Q: What surface does the binder cover on this target, basic phospholipase A2 1 from the cobra Naja melanoleuca?

A: The site spans several helices, including the one at the N-terminus, and the loops beside them. It mixes aromatic and aliphatic side chains with charged ones. All structures here, and the effect of every change, are inferred from computer prediction rather than measured.

Q: Here is the target sequence: NLYQFKNMIHCTVPNRPWWHFANYGCYCGRGGKGTPVDDLDRCCQIHDKCYDEAEKISGCWPYIKTYTYESCQGTLTCKDGGKCAASVCDCDRVAANCFARATYNDKNYNIDFNARCQ

And here is the starting antibody Fv: VH: EVQLVESGGGLVQPGGSLRLSCAASGFTSKEYIDNWVRQAPGKGLEWVGQIKSKPFGYTTHYAESVKGRFTISRDDSKNSLYLQMNSLKTEDTAVYYCARLVFTRLPISLYWGQGTTVTVSS VL: DIVMTQTPLSLSVTPGQPASISCKSSQSLERSDGSTLLNWVLQKPGQSPQRLIYEAFVRDSGVPDRFSGSGSGTDFTLKISRVEAEDVGVYYCMQSYSLLTFGQGTKLEIK

Modelled complex:
């Protein structure tokens, strides 16, 4: 669920508040369109598409589905065998690790979506 | 642009019934929880009850002060939320707001309508 | 039901001066996942309520940085570092841990 994703972000990017990833570029924090503004925004675009695919599973609602995972004591590891939980957890795990690798550009926080995400 | 618009308020005698509506527009998310919140004249906000959207199983919950008298329902084809109020009391006099918690990406968003006034008086 | 208790119920503040509002819950609002499900809501005169703070600390979009939230467990505080005329209204704490419940409200007025 979204609270679990928040915790994954904290694990992989401990020196930056999680809400910095909730309003970034064209894809981070809001359903988006347009060209991703940087690599971090592309991480979010991929995450959005991953959730779209998970939603095709019957009864699978990525924002609220609770999964099981190992947290910051090591590598983020998804533990579920069920199709929905495993898929959503993997979406979140990949995105959290993607965020850790990407450069954060402060200028891309809270951009004018209507002007720049066409 | 997202919008919640309440309607159906009015004057009703004690023991009467009234049905409030809340029309939702512009929302793209399917994961949300709709709430009724009321405010008696000169008083604070009071939660009345909620109904969860389809992904949460359409479950309902009610404040003890209204349980058994009020029923919350929705019509997904009309994007509408309803509050059926029966056995109304003078204490039910209030402005009634609908409020939607939207479970998209963090942060979870909270939206409010403009309110509709219910007056229960003899 | 989770009971939310606010103090004070009324504040009268000179413009430019700080204000502080306390909120106590009858049980912890912290989930095992580290979430703190305490919100601050403002209702300006003649308007619908609007959220200022969520997760006890995080300002909602468009909320000025003179508003700050703090606290943990059962004790929470909203601070306004420099009160302005547009800040008048009634401030509510609201828990979203189990259903929703509101504090009694704190009416903020300008002296």

With HC for its heavy chain and LC for its light chain, each numbered sequentially, what does HC I108W do in CDR-H3?

A: It comes out behind in the prediction. Each variant is compared with the reference, the best design so far, which for now remains the starting one. Neither has a reliable placement on the target, so contacts cannot explain the cost of the larger side chain.

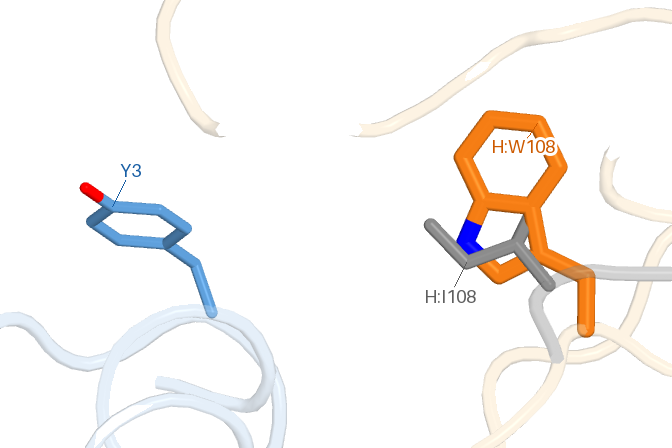
HC I108W is shown with target Tyr3, with the old side chain in gray, the new one in orange and the target in blue. In every panel, a dashed line is a polar contact in that particular model; the text goes by what most predictions agree on, which may be fewer bonds.

Q: What about HC P55L in CDR-H2 together with LC Y54F in the framework?

A: The pair is computed to be unfavorable and is dropped. It replaces a rigid proline and removes a tyrosine hydroxyl, but the binding geometry remains uncertain and neither change can be blamed alone.

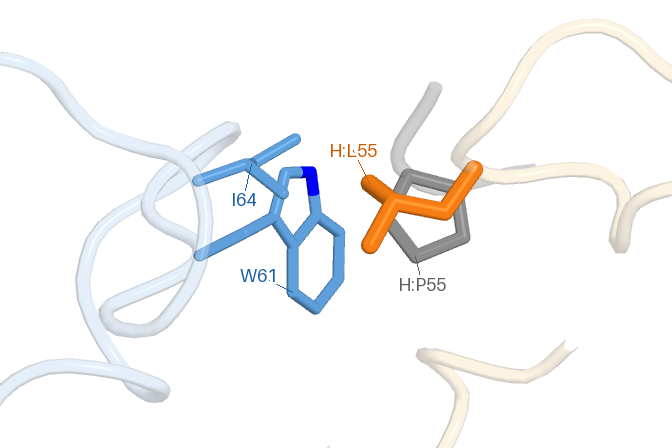
HC P55L is shown with target Trp61 and Ile64.

Q: And HC P55I by itself?

A: This is a poorer predicted binder, so proline stays. Its constraint on the backbone may suit CDR-H2, though there is no dependable pose to support that inference.

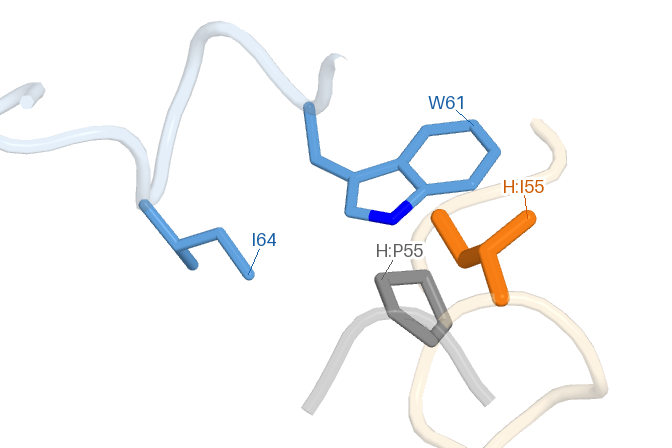
HC P55I appears with target Trp61 and Ile64.

Q: How does HC T104W fare in CDR-H3?

A: Computed binding stays about level, and the reference stands. Trading a small polar side chain for a large aromatic one leaves the antibody's placement unresolved.

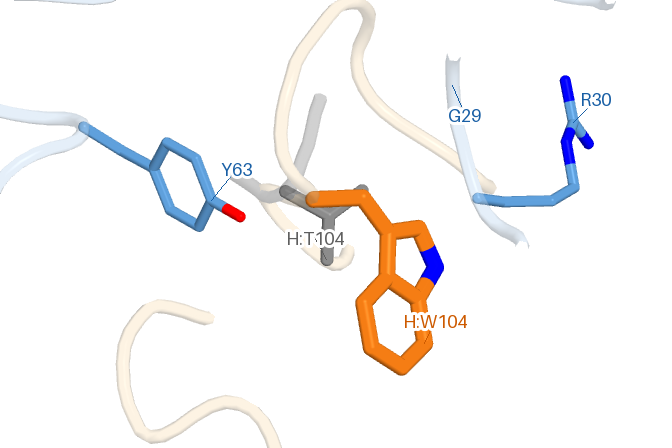
HC T104W is drawn with target Gly29, Arg30 and Tyr63.

Q: What happens with LC D33E in CDR-L1?

A: Computed binding goes up, and this variant becomes the reference. The complex now has a credible pose, in which LC Glu33 just grazes target Tyr3 and Asn7 on the N-terminal helix. Glutamate keeps the charge and reaches one methylene farther. That reach may help, but such faint contacts do not fully explain the gain.

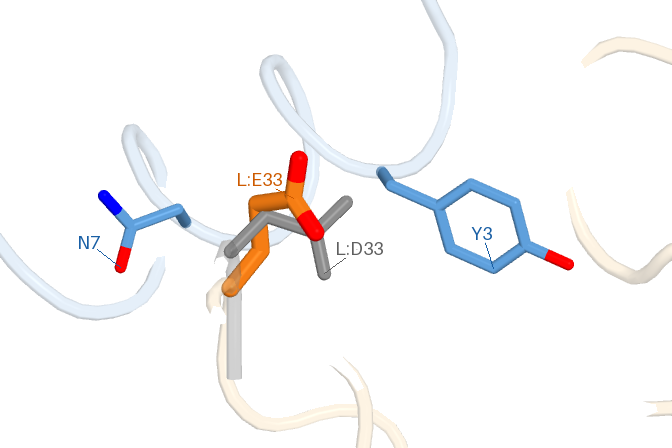
LC D33E is shown with target Tyr3 and Asn7.

Q: And LC R31Y, in the same loop?

A: The prediction is essentially unchanged, so arginine stays. Either side chain rests against target Tyr3. Elsewhere, hydrogen bonds form to target Lys6, Arg30 and the Gly29 backbone, while some packing against target Tyr3, Trp18 and Ile64 is lost. These shifts may offset each other.

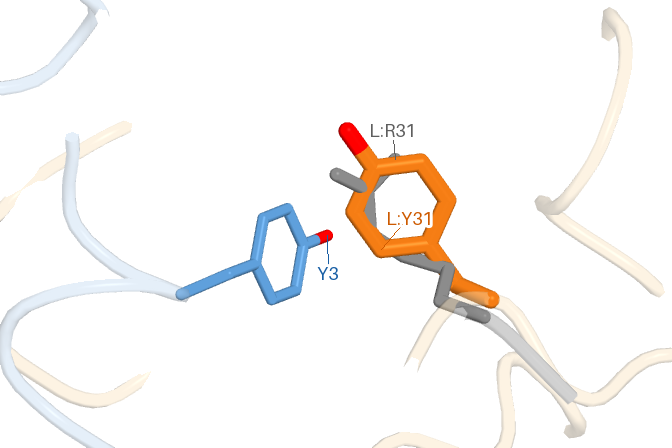
LC R31Y appears with target Tyr3.

Q: What does HC P107H do in CDR-H3?

A: It comes out far ahead in the prediction and joins LC D33E in the reference. The proline only brushes target Ala22, whereas histidine lies against target Trp18. Its neighbors engage too: HC Phe103 meets target Leu2, HC Arg105 meets target Phe5, and the HC Leu106 backbone hydrogen-bonds to target Lys6, although HC Ile108 leaves target Tyr3. Removing proline may let the whole loop seat better, so the gain need not come from histidine's own chemistry.

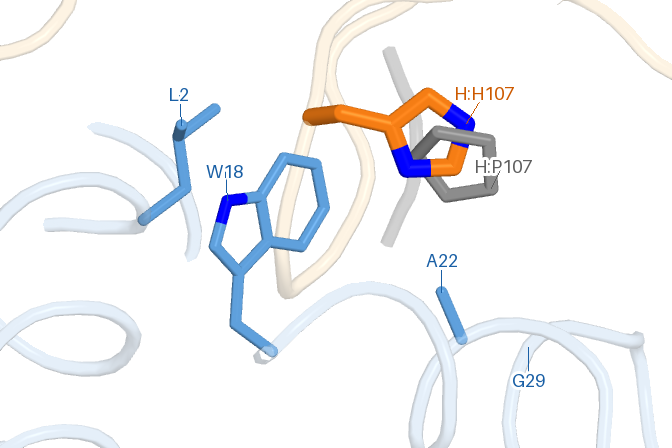
HC P107H is drawn with target Leu2, Trp18, Ala22 and Gly29.

Q: How about HC R105Q with LC E33M?

A: Together they are expected to hurt, and neither is kept. HC Arg105 forms a salt bridge with target Asp48 and hydrogen-bonds to target His47 and the Tyr27 backbone. Glutamine occupies the same pocket but replaces those bonds with a hydrogen bond to Asp48. LC Met33 keeps target Tyr3 and adds Gln4, while LC Arg31 and Leu37 lose Tyr3. The missing positive charge is a plausible cause, despite new polar contacts elsewhere, but the changes are not separated.

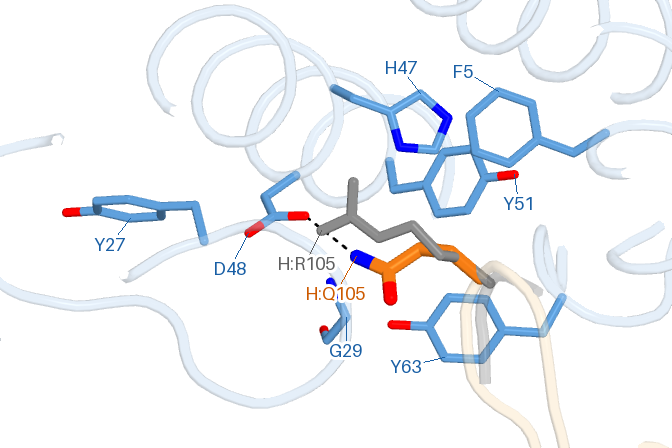
HC R105Q is shown with target residues including Tyr27, His47 and Asp48.

Q: What about HC L106E, next along CDR-H3?

A: Computed binding goes down sharply, so leucine stays. HC Leu106 nestles among target Phe5, Lys6, Ile9, Trp18, Phe21 and Ala22. With glutamate, the antibody no longer has a reliable placement. The likely reason is that this mostly hydrophobic pocket cannot repay the cost of stripping water from a carboxylate.

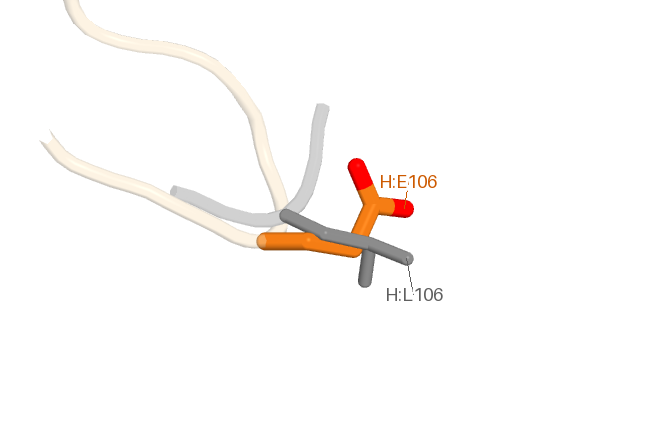
HC L106E is shown with the old binder laid onto the new pose and no target residue near enough to draw.

Q: And LC S35Y in CDR-L1?

A: It is computed to be roughly neutral and is not carried forward. Serine touches target Tyr3 and hydrogen-bonds to Lys6. Tyrosine spreads across target Tyr3, Lys6 and Asn7, hydrogen-bonding to Asn7 and His10 instead. However, LC Arg31 and Glu33 lose target Tyr3, so the ring may simply redistribute the loop's contacts.

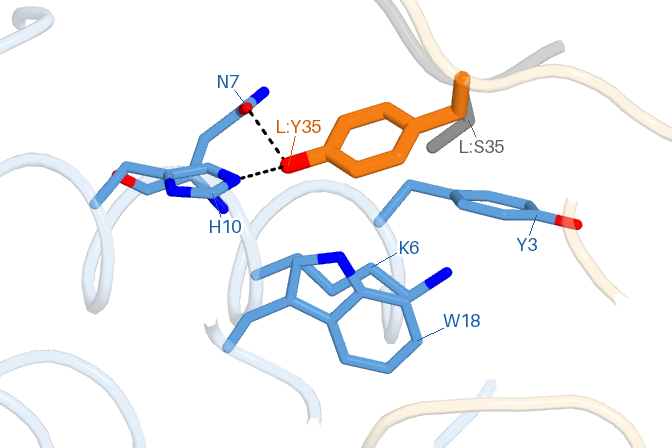
LC S35Y appears with target Tyr3, Lys6, Asn7, His10 and Trp18.

Q: What comes of HC E31M in CDR-H1 combined with LC E33W?

A: That variant is a poorer predicted binder, and the reference holds. Methionine keeps the glutamate's contacts with target Trp61, Tyr63 and Ile64 while removing a negative charge near target Glu55, which looks helpful on paper. LC Trp33 lies against target Asn1 and Tyr3, and its backbone hydrogen-bonds to Asn7, but LC Arg31 and Leu37 lose Tyr3. The bulky ring may disturb CDR-L1, though either change could be responsible.

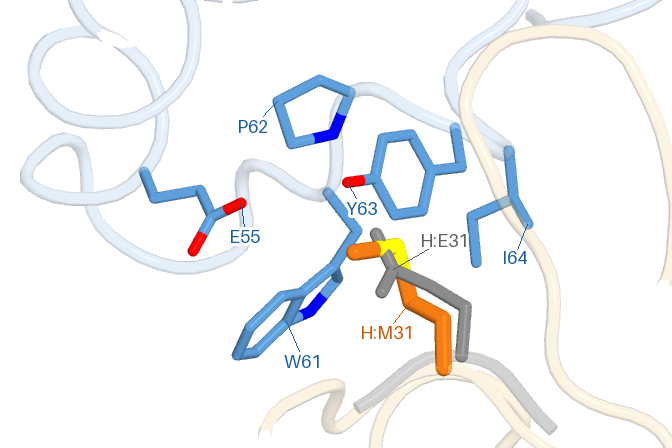
HC E31M is drawn with target Glu55, Trp61, Pro62, Tyr63 and Ile64.

Q: How does HC R105K/S109E fare in CDR-H3?

A: It is computed to be favorable, and both changes enter the reference. Lysine preserves the salt bridge to target Asp48 and the hydrogen bond to the Tyr27 backbone. It gives up target Phe5 and the hydrogen bond to His47, but gains contact with Gly29 and Tyr51. LC Glu33 also reaches target Gln4. HC position 109 makes no consistent contact before or after. Lysine may fit the pocket better, but an indirect contribution from the glutamate cannot be excluded.

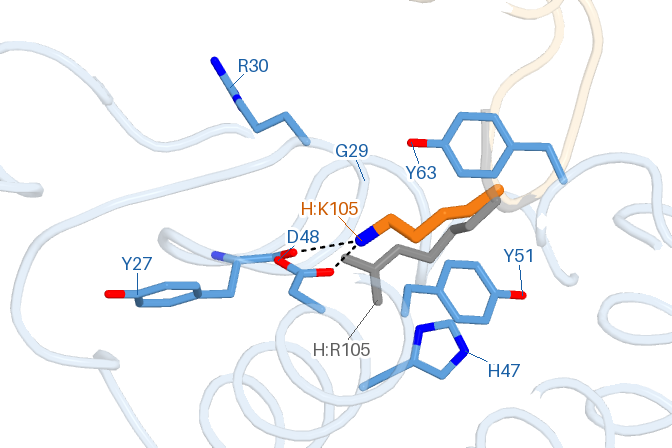
HC R105K is shown with target residues including Tyr27, Gly29, His47, Asp48 and Tyr51.

Q: What about HC T104L with LC R31Y?

A: The pair comes out behind in the prediction and is set aside. HC Thr104 only skims target Leu2 and Tyr63, while leucine leans on target Arg30. LC Tyr31 keeps target Tyr3, and LC Glu33 gains hydrogen bonds to target Asn7 and Tyr69. These added contacts do not explain the decline. LC R31Y alone is neutral on an earlier reference, which casts suspicion on the leucine without isolating it.

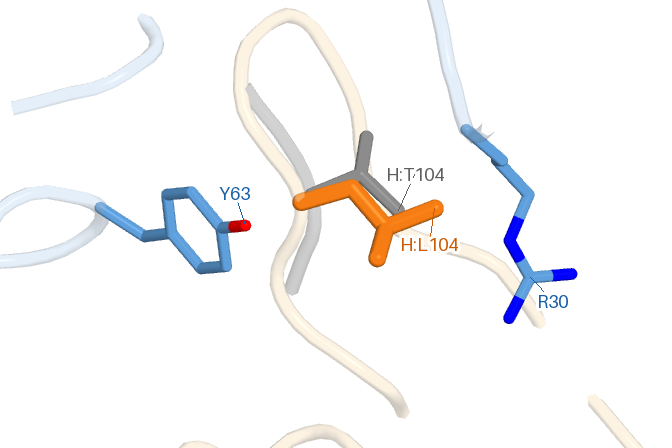
HC T104L appears with target Arg30 and Tyr63.

Q: And HC K30Q/H107I, in CDR-H1 and CDR-H3?

A: Predicted binding hardly moves, and the reference is retained. Glutamine touches target Trp61 as lysine does. Isoleucine keeps target Trp18 and adds Ala22, while HC Ile108 gains target Leu2 and HC Lys105 loses target Gly29. Unless the changes cancel, this suggests that HC position 107 does not specifically need histidine.

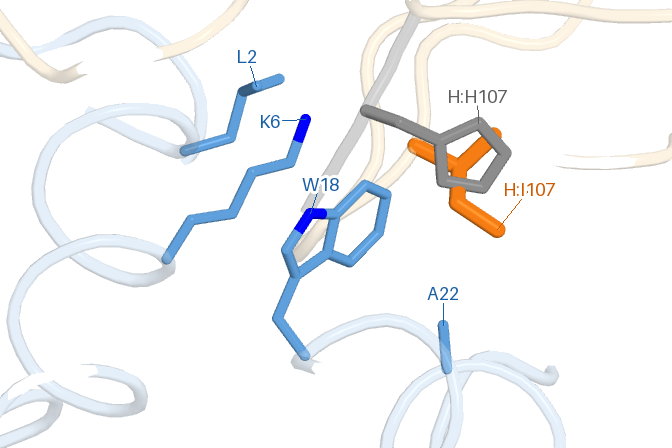
HC H107I is drawn with target Leu2, Lys6, Trp18 and Ala22.

Q: What does HC K30F do alone?

A: It ties, approximately, in the prediction, so lysine stays. Phenylalanine also rests on target Trp61. Elsewhere, HC Glu109 gains target Arg30 and LC Phe57 loses target Trp19. The contact with Trp61 seems to need neither a charge nor a ring.

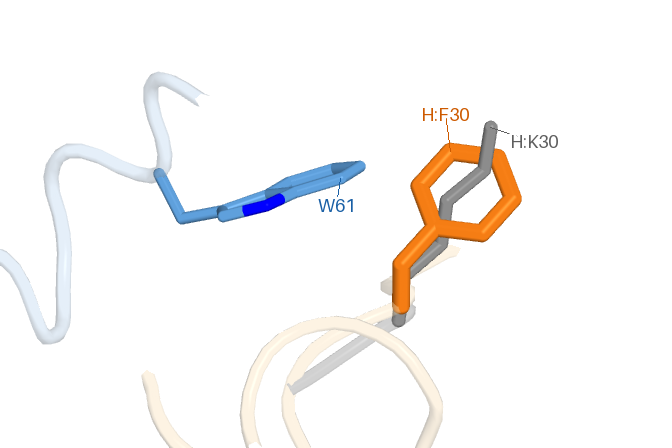
HC K30F is shown with target Trp61.

Q: Which design is best overall?

A: The one carrying HC P107H/R105K/S109E and LC D33E. It is a far better predicted binder than the start, with a confidently modelled interface. Its sequence is: VH: EVQLVESGGGLVQPGGSLRLSCAASGFTSKEYIDNWVRQAPGKGLEWVGQIKSKPFGYTTHYAESVKGRFTISRDDSKNSLYLQMNSLKTEDTAVYYCARLVFTKLHIELYWGQGTTVTVSS VL: DIVMTQTPLSLSVTPGQPASISCKSSQSLERSEGSTLLNWVLQKPGQSPQRLIYEAFVRDSGVPDRFSGSGSGTDFTLKISRVEAEDVGVYYCMQSYSLLTFGQGTKLEIK

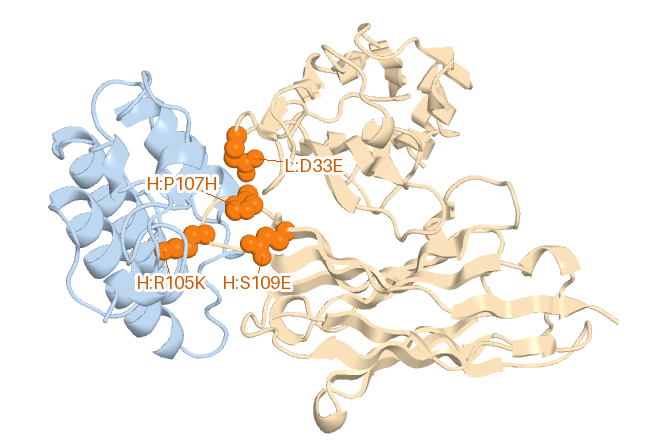
The whole final complex is shown with the target in pale blue, the binder in pale orange and the side chains that differ from the start as orange spheres.

Q: So what does this target want from a binder?

A: The predictions favor a CDR-H3 that places a positive charge beside a hydrophobic anchor. HC Lys105 pairs with target Asp48, and HC Leu106 fills the pocket lined by target Phe5, Ile9, Trp18 and Phe21. At HC position 107 they favor a residue that can lie against target Trp18, such as histidine or probably isoleucine.

Around that core, HC Phe103 and Phe56 meet target Ile64, and CDR-L1 gathers around target Tyr3, with glutamate preferred to aspartate at LC position 33. LC Tyr54, Phe57 and Val58 cover target Trp18 and Trp19, and LC Glu55 pairs with target Lys6, though no variant isolates their contributions.

The predictions argue most strongly against glutamate at HC position 106 and proline at HC position 107. More tentatively, they disfavor removing the charge at HC position 105 or putting a large hydrophobic residue at LC position 33. Adding aromatic rings at HC position 30 or LC positions 31 and 35 brings no computed gain.